The target was PhnN, the ribose 1,5-bisphosphate phosphokinase of Pantoea vagans. Its site comprised an arginine-rich helix and the loops and strands nearby.

Target sequence: MARLIWLTGPSGSGKDSLLDALRAAPPPRLLIAHRYITRAADAGGENHVALTETEFDRRAALGLFAVSWEAHGFRYGIGCETEQWLLRGQNVVVNGSRLHLAQAQARFGSQLLPVCLQVTPAVLAARLRQRGREDEAEIARRLARAAQPQPDGCLILNNDGALAETVCQLRQILELHQ

Starting nanobody: EVQLVESGGGLVQPGGSLRLSCAASGFLISNYDMSWVRQAPGKGLEWIGEIAIDGQLFYNPSLKSLVTISRDNSKNTLYLQMNSLRAEDTATYYCTAIFELGGDSEDTEKYWGQGTTVTVSS

Modelled complex:
Amino acid sequence: MARLIWLTGPSGSGKDSLLDALRAAPPPRLLIAHRYITRAADAGGENHVALTETEFDRRAALGLFAVSWEAHGFRYGIGCETEQWLLRGQNVVVNGSRLHLAQAQARFGSQLLPVCLQVTPAVLAARLRQRGREDEAEIARRLARAAQPQPDGCLILNNDGALAETVCQLRQILELHQ
Amino acid sequence: EVQLVESGGGLVQPGGSLRLSCAASGFLISNYDMSWVRQAPGKGLEWIGEIAIDGQLFYNPSLKSLVTISRDNSKNTLYLQMNSLRAEDTATYYCTAIFELGGDSEDTEKYWGQGTTVTVSS
């Protein structure tokens, strides 16, 4: 049975980098969804489908989002096309929200596979300091968020090492949970 | 227009308690992760803690026993309760609203208040 991976992870865990790597060299039978977001296309690094508020509302009213939510001043949608991809035997990876996992579980049922991207605190701290965009206060904040216990039933995807190793773990997870 | 206004600072004796407020306008604090940060004279910024959208609380481990963060969504206000204050708690205290700007692994920007100054002195 094709699975939808609801990928979550704390700030700095490398979700966008992982998704970009998967898009660049897709494993067999895996599609990587783009989120629909009311944030401008050129705002930040996420590879998303930008919608105006009006376009988002219209699609929501037509039932075209399987899951949608609001956070941090923007609206987010997972498109109903993901259900069609699952029907065609494709596994799907979605940049998910930890806060909306229950909504996703209600929609996708047994096809949903919660996966949590994790980085050990020492590795996370080193990565944040190396890239130099965060001061020590922001690093402390991100480390505190990363220490949060993962939801029950969430499979752990470790991202301490090379991205290729993380992709390998993801492929193993999919093989074991068919 | 987004604004964050801190208040409740002032002079307090060692061992005393103080509650700081951060009134938000132009947005609903219930839709943002909200944080407290402080800066002692001549020092860098120190993160105190935050309350996430879902109400979950996170604290700097070094300050966890001294502070409590809460919010009142009906008043659109964030609070910081500080107890057993010491001279080293003298600082300017800022609240921030955390705004997600894109997909660089949840890269964020912050809206900052102007700060309120707390002086702990006998």

Residues are numbered sequentially along each chain, not by an antibody scheme. Each trial made one or two swaps in the template, the best binder so far. All structures and effects on binding came from calculation rather than experiment.

Trial 1 changed isoleucine 98 to aspartate and aspartate 107 to methionine, and was predicted to be neutral. Position 98 traded packing on the target's Arg141 for a salt bridge, while position 107 lost its bridge to target Arg133. The effects may have cancelled.

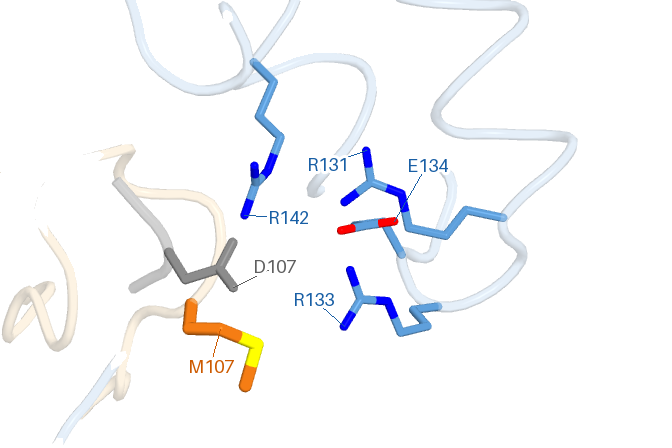
Aspartate 107 to methionine near target Arg133 and Arg142, with the old side chain gray, the new one orange and target residues blue. Here and below, any dashes link polar atoms that lie close in one sampled model; the description keeps to bonds found in a majority of the models.

In trial 2, glutamate 100 to tryptophan with serine 105 to glutamate lowered predicted affinity. Glu105 formed salt bridges to the target's Arg131 and Arg133, but Trp100, still against target His72, lacked the glutamate's hydrogen bond to target Tyr76. Either swap could have been responsible.

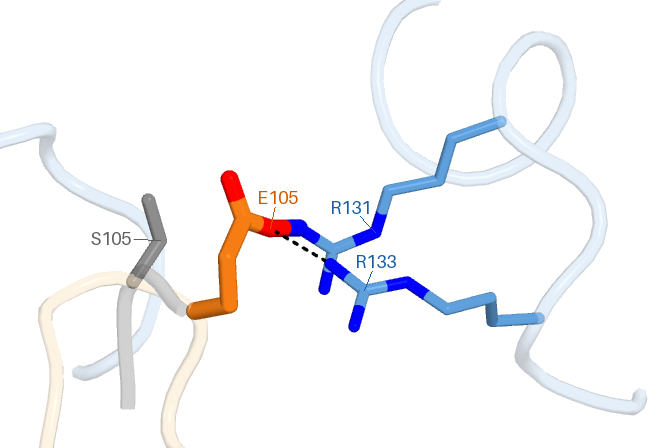
Serine 105 to glutamate beside target Arg131 and Arg133, with the old binder overlaid on the new pose.

Trial 3, tyrosine 59 to leucine, left predicted affinity about the same. Both side chains only grazed the target's Ala144, so there was probably little to gain or lose.

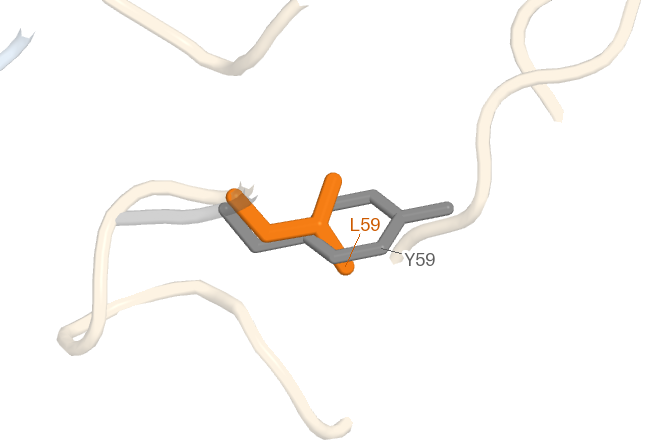
Tyrosine 59 to leucine, with no target residue near enough to draw.

Trial 4, isoleucine 53 to aspartate, was disfavored by the calculation. Isoleucine had rested against the target's Ala71, His72 and Leu99, whereas aspartate offered only a hydrogen bond to the His72 backbone. In this template, that bond apparently could not repay the lost nonpolar contact.

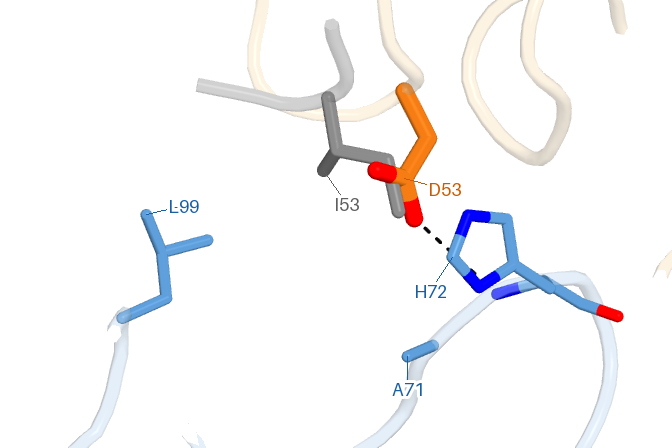
Isoleucine 53 to aspartate among target Ala71, His72 and Leu99.

Trial 5 combined isoleucine 98 to tryptophan with serine 105 to threonine and was inferior by the score. Trp98 kept the contact with target Arg141 and added Glu138, while Thr105 hydrogen-bonded to the target's Ser11 and Asp16. These gains did not explain the decline.

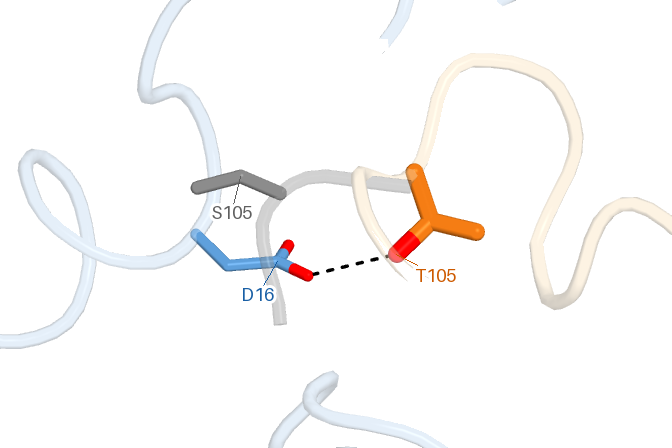
Serine 105 to threonine near target Asp16, with the old binder overlaid on the new pose.

Isoleucine 53 to arginine and threonine 108 to tryptophan, in trial 6, were predicted to be deleterious together. Trp108 settled against the target's Glu138 and Arg142, but Arg53 retained only Leu99 of its former target partners, and the binder shifted. A long, charged side chain may have fitted that patch poorly.

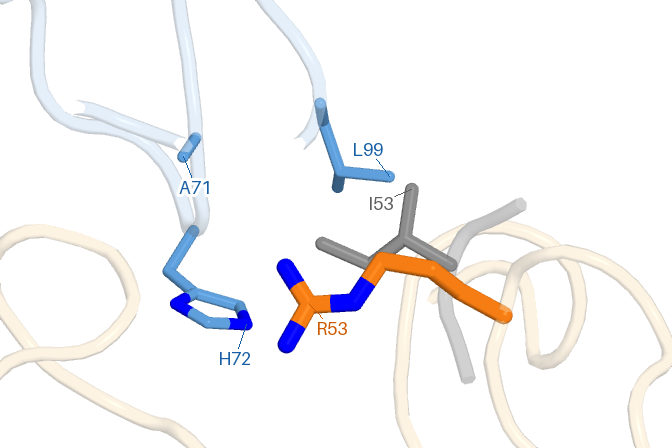
Isoleucine 53 to arginine with target Ala71, His72 and Leu99.

Trial 7 changed leucine 101 to glutamine and was neutral by the calculation. A backbone hydrogen bond to target Gly44 disappeared, but another to target Arg39 remained. A residue that binds through its backbone can often tolerate a new side chain.

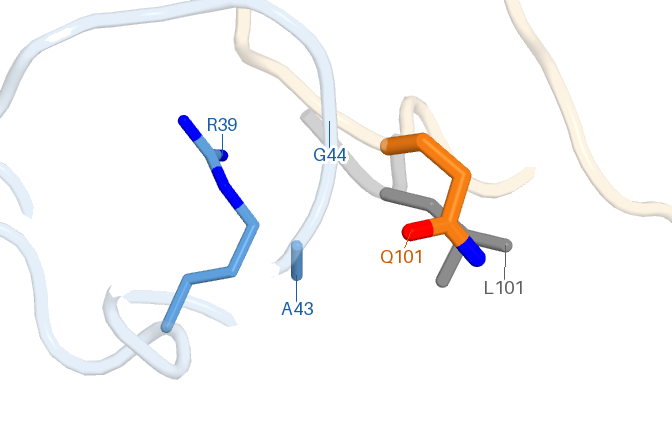
Leucine 101 to glutamine near target Arg39, Ala43 and Gly44.

Trial 8, isoleucine 53 to glutamate with phenylalanine 99 to glycine, was expected to give a weaker binder. Glu53 exchanged packing on the target's Ala71 and His72 for a hydrogen bond to the latter. Glycine removed the ring that had lain against target His72 and Phe74, and the pose moved. Both losses plausibly loosened the same patch.

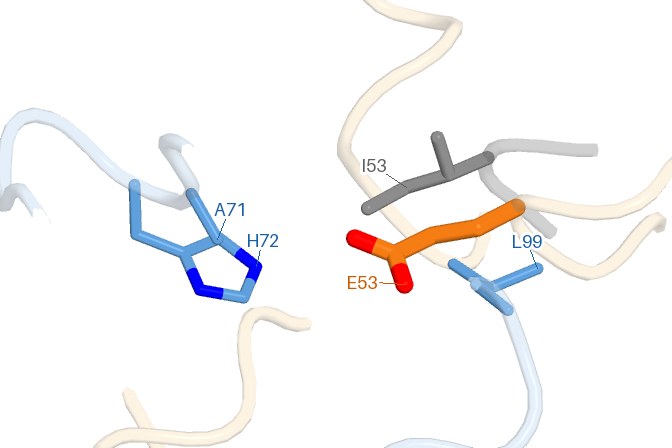
Isoleucine 53 to glutamate with target Ala71, His72 and Leu99.

In trial 9, asparagine 31 to histidine and glutamate 106 to leucine scarcely altered predicted affinity. His31 preserved the backbone hydrogen bond to target His72, which requires no particular side chain. Leu106 left the target's Ser11 for Gly45 and a backbone bond to Arg142, perhaps an even exchange.

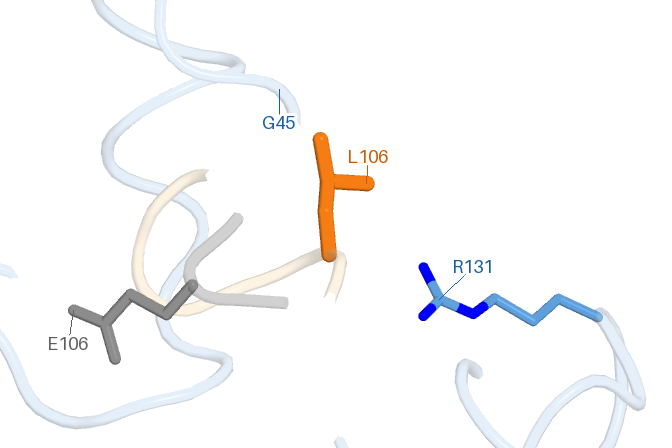
Glutamate 106 to leucine near target Gly45 and Arg131, with the old binder overlaid on the new pose.

Trial 10 paired aspartate 33 to histidine with glycine 103 to histidine, and predicted affinity was lower. His103 gained packing on the target's Asp16, Ser17 and Gly45, but position 33 replaced its salt bridge to target Arg145 with a hydrogen bond and packing. Losing a negative charge beside the basic helix may have outweighed the gains.

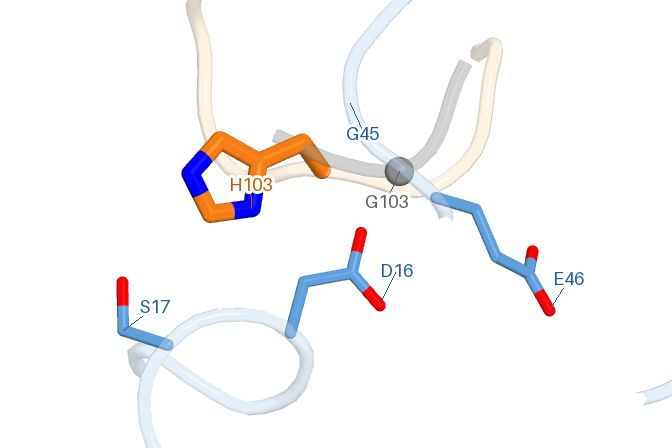
Glycine 103 to histidine among target Asp16, Ser17, Gly45 and Glu46.

Trial 11, aspartate 107 to histidine, was predicted to be beneficial and became the template. The salt bridge to target Arg133 gave way to a hydrogen bond, and the histidine lay against target Gly44. Its ring probably helped by combining polar bonding with packing, which the earlier methionine had not done.

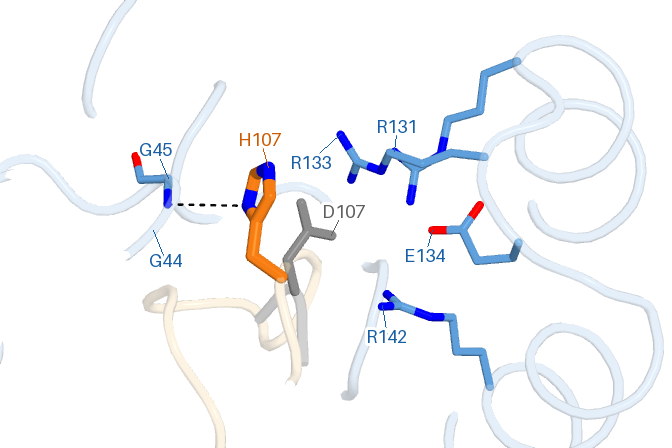
Aspartate 107 to histidine near target Gly44, Gly45 and Arg133.

Trial 12 added asparagine 31 to histidine and isoleucine 53 to aspartate, and was inferior to the new template by the score. The binder shifted, and His31 met target Gly73 but lost the backbone bond to target His72. Asp53 stayed against the target's Ala71 and His72 without reaching Leu99. Either loss could have mattered.

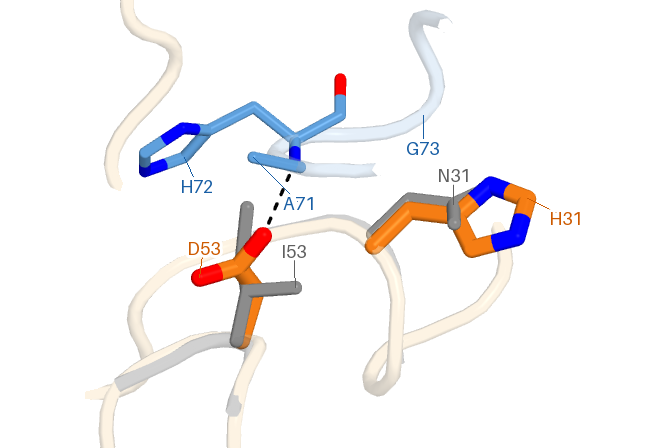
Isoleucine 53 to aspartate and asparagine 31 to histidine near target Ala71, His72 and Gly73, with the old binder overlaid on the new pose.

With phenylalanine 99 to arginine and serine 105 to glycine, trial 13 had higher predicted affinity, and both swaps entered the template. In the preceding template, Phe99 had leaned only on target His72. Arg99 reached target Phe74 as well and hydrogen-bonded to the His72 backbone, as its long stem and polar tip allow. Gly105 kept a backbone bond to target Arg142 but released Ser11. The two contributions could not be separated.

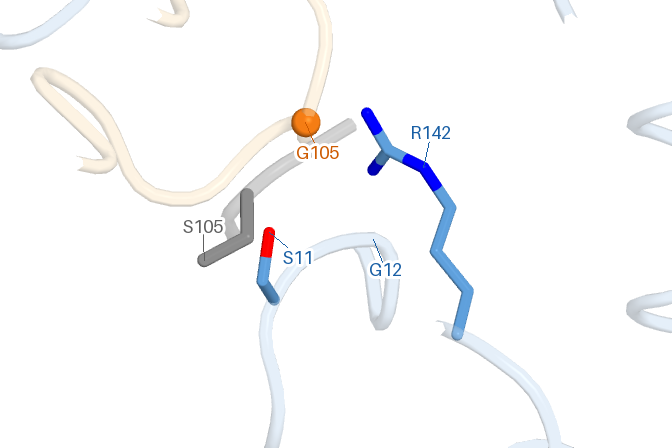
Serine 105 to glycine near target Ser11, Gly12 and Arg142, with the old binder overlaid on the new pose.

Trial 14, aspartate 54 to glycine with glutamate 106 to leucine, was predicted to be deleterious. Gly54 lost most of the contact with target Leu99, and Leu106 could not keep the salt bridges that glutamate now made to the target's Arg131 and Arg133. Those bridges were absent from the template of trial 9, which may explain why leucine was tolerated then.

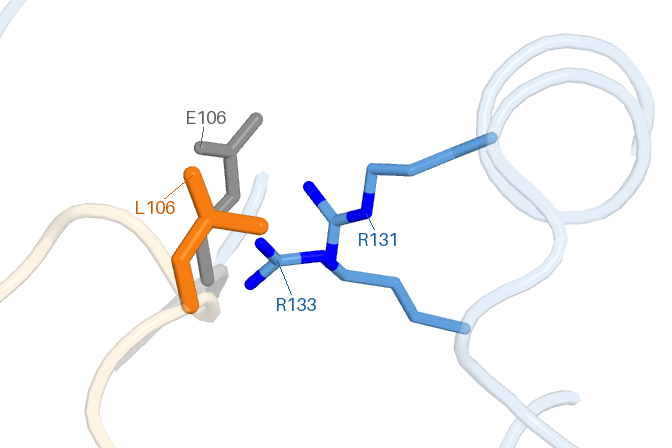
Glutamate 106 to leucine beside target Arg131 and Arg133.

Trial 15 changed aspartate 104 to tyrosine and histidine 107 to lysine, and the calculation disfavored it. Tyr104 removed a like-charge pairing with target Asp16 and packed broadly. Lys107, however, lost the histidine's contact with target Gly44 and its hydrogen bond to the neighboring Gly45 backbone, possibly the greater effect.

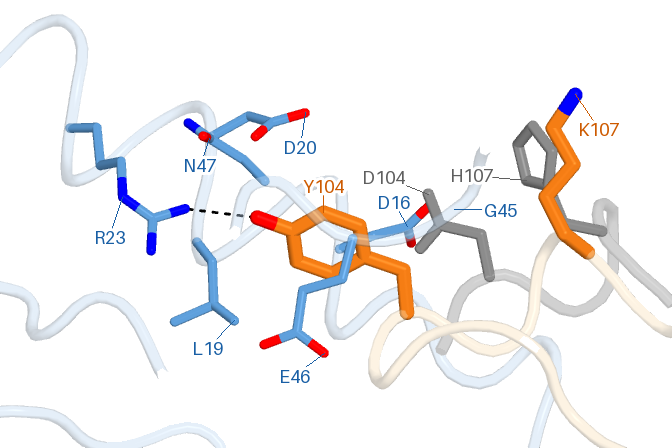
Aspartate 104 to tyrosine and histidine 107 to lysine near target Asp16, Leu19, Arg23 and Gly45.

Phenylalanine 58 to threonine with glycine 102 to asparagine, in trial 16, was expected to weaken binding. Asn102 gained a hydrogen bond to the backbone of target Gly44. The small Thr58 reached only the target's Ala144, probably a poor substitute for a ring spanning Arg145 and Gln148.

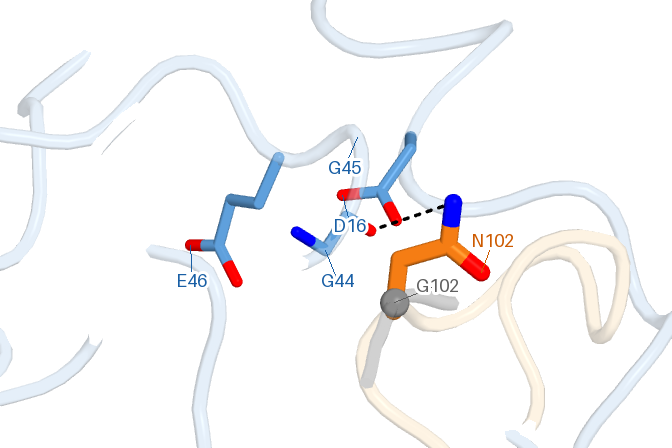
Glycine 102 to asparagine near target Asp16, Gly44, Gly45 and Glu46.

Trial 17, asparagine 31 to glutamine and glutamate 100 to glutamine, was about level with the template by the score. Gln31 kept its packing but lost a hydrogen bond to target Gly73. Gln100 gave up bonds to the target's Ser11 and Arg141 and rested on His72. New contacts elsewhere, including those of binder Asp104, may have compensated.

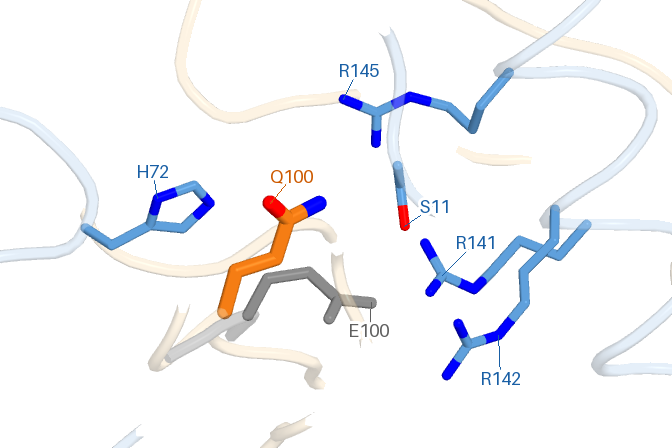
Glutamate 100 to glutamine among target Ser11, His72 and Arg141.

Trial 18 combined isoleucine 53 to aspartate with threonine 108 to tyrosine. It was slightly favored by the calculation, and both swaps were kept. Asp53 left target Ala71 but lay against His72 and bonded to its backbone, while Tyr108 only brushed the target. Unlike in trials 4 and 12, Ile53 had no packing on target Leu99 to lose, so replacing it perhaps cost less. Neither swap could be credited alone.

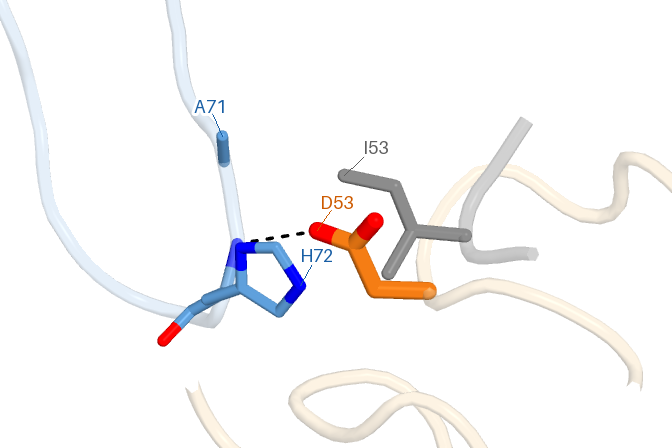
Isoleucine 53 to aspartate beside target Ala71 and His72.

This variant, carrying Asp53, Arg99, Gly105, His107 and Tyr108, was the best overall. It was far superior to the start by the score, and its interface was predicted with confidence.

Final sequence: EVQLVESGGGLVQPGGSLRLSCAASGFLISNYDMSWVRQAPGKGLEWIGEIADDGQLFYNPSLKSLVTISRDNSKNTLYLQMNSLRAEDTATYYCTAIRELGGDGEHYEKYWGQGTTVTVSS

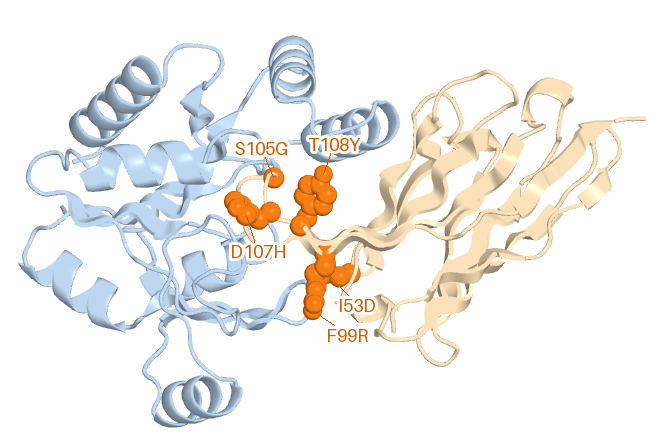
The final complex, with the target pale blue, the binder pale orange and side chains that differ from the start as orange spheres.

Overall, the predictions favored a binder that met the target's arginines with acids: Asp33 and Glu50 against target Arg141 and Arg145, and Glu106 against target Arg131 and Arg133. The binder's nonpolar Trp47, Phe58 and Ile98 covered the basic helix, although Trp47, like Glu50, was never varied. The clearest single preference was for histidine at binder position 107, beside the target's Gly44 and Gly45. Arginine at 99, against target His72 and Phe74, was favored together with glycine at 105. Position 53 preferred isoleucine while that side chain reached target Leu99, and accepted aspartate only in the later setting. Positions 59 and 101 tolerated the swaps tried.

Judging from paired swaps, the calculation argued against removing the acids at 33 and 106 where they formed salt bridges, shrinking residues 54, 58 or 99, and placing tryptophan at 98, 100 or 108. Added contacts alone did not ensure higher predicted affinity.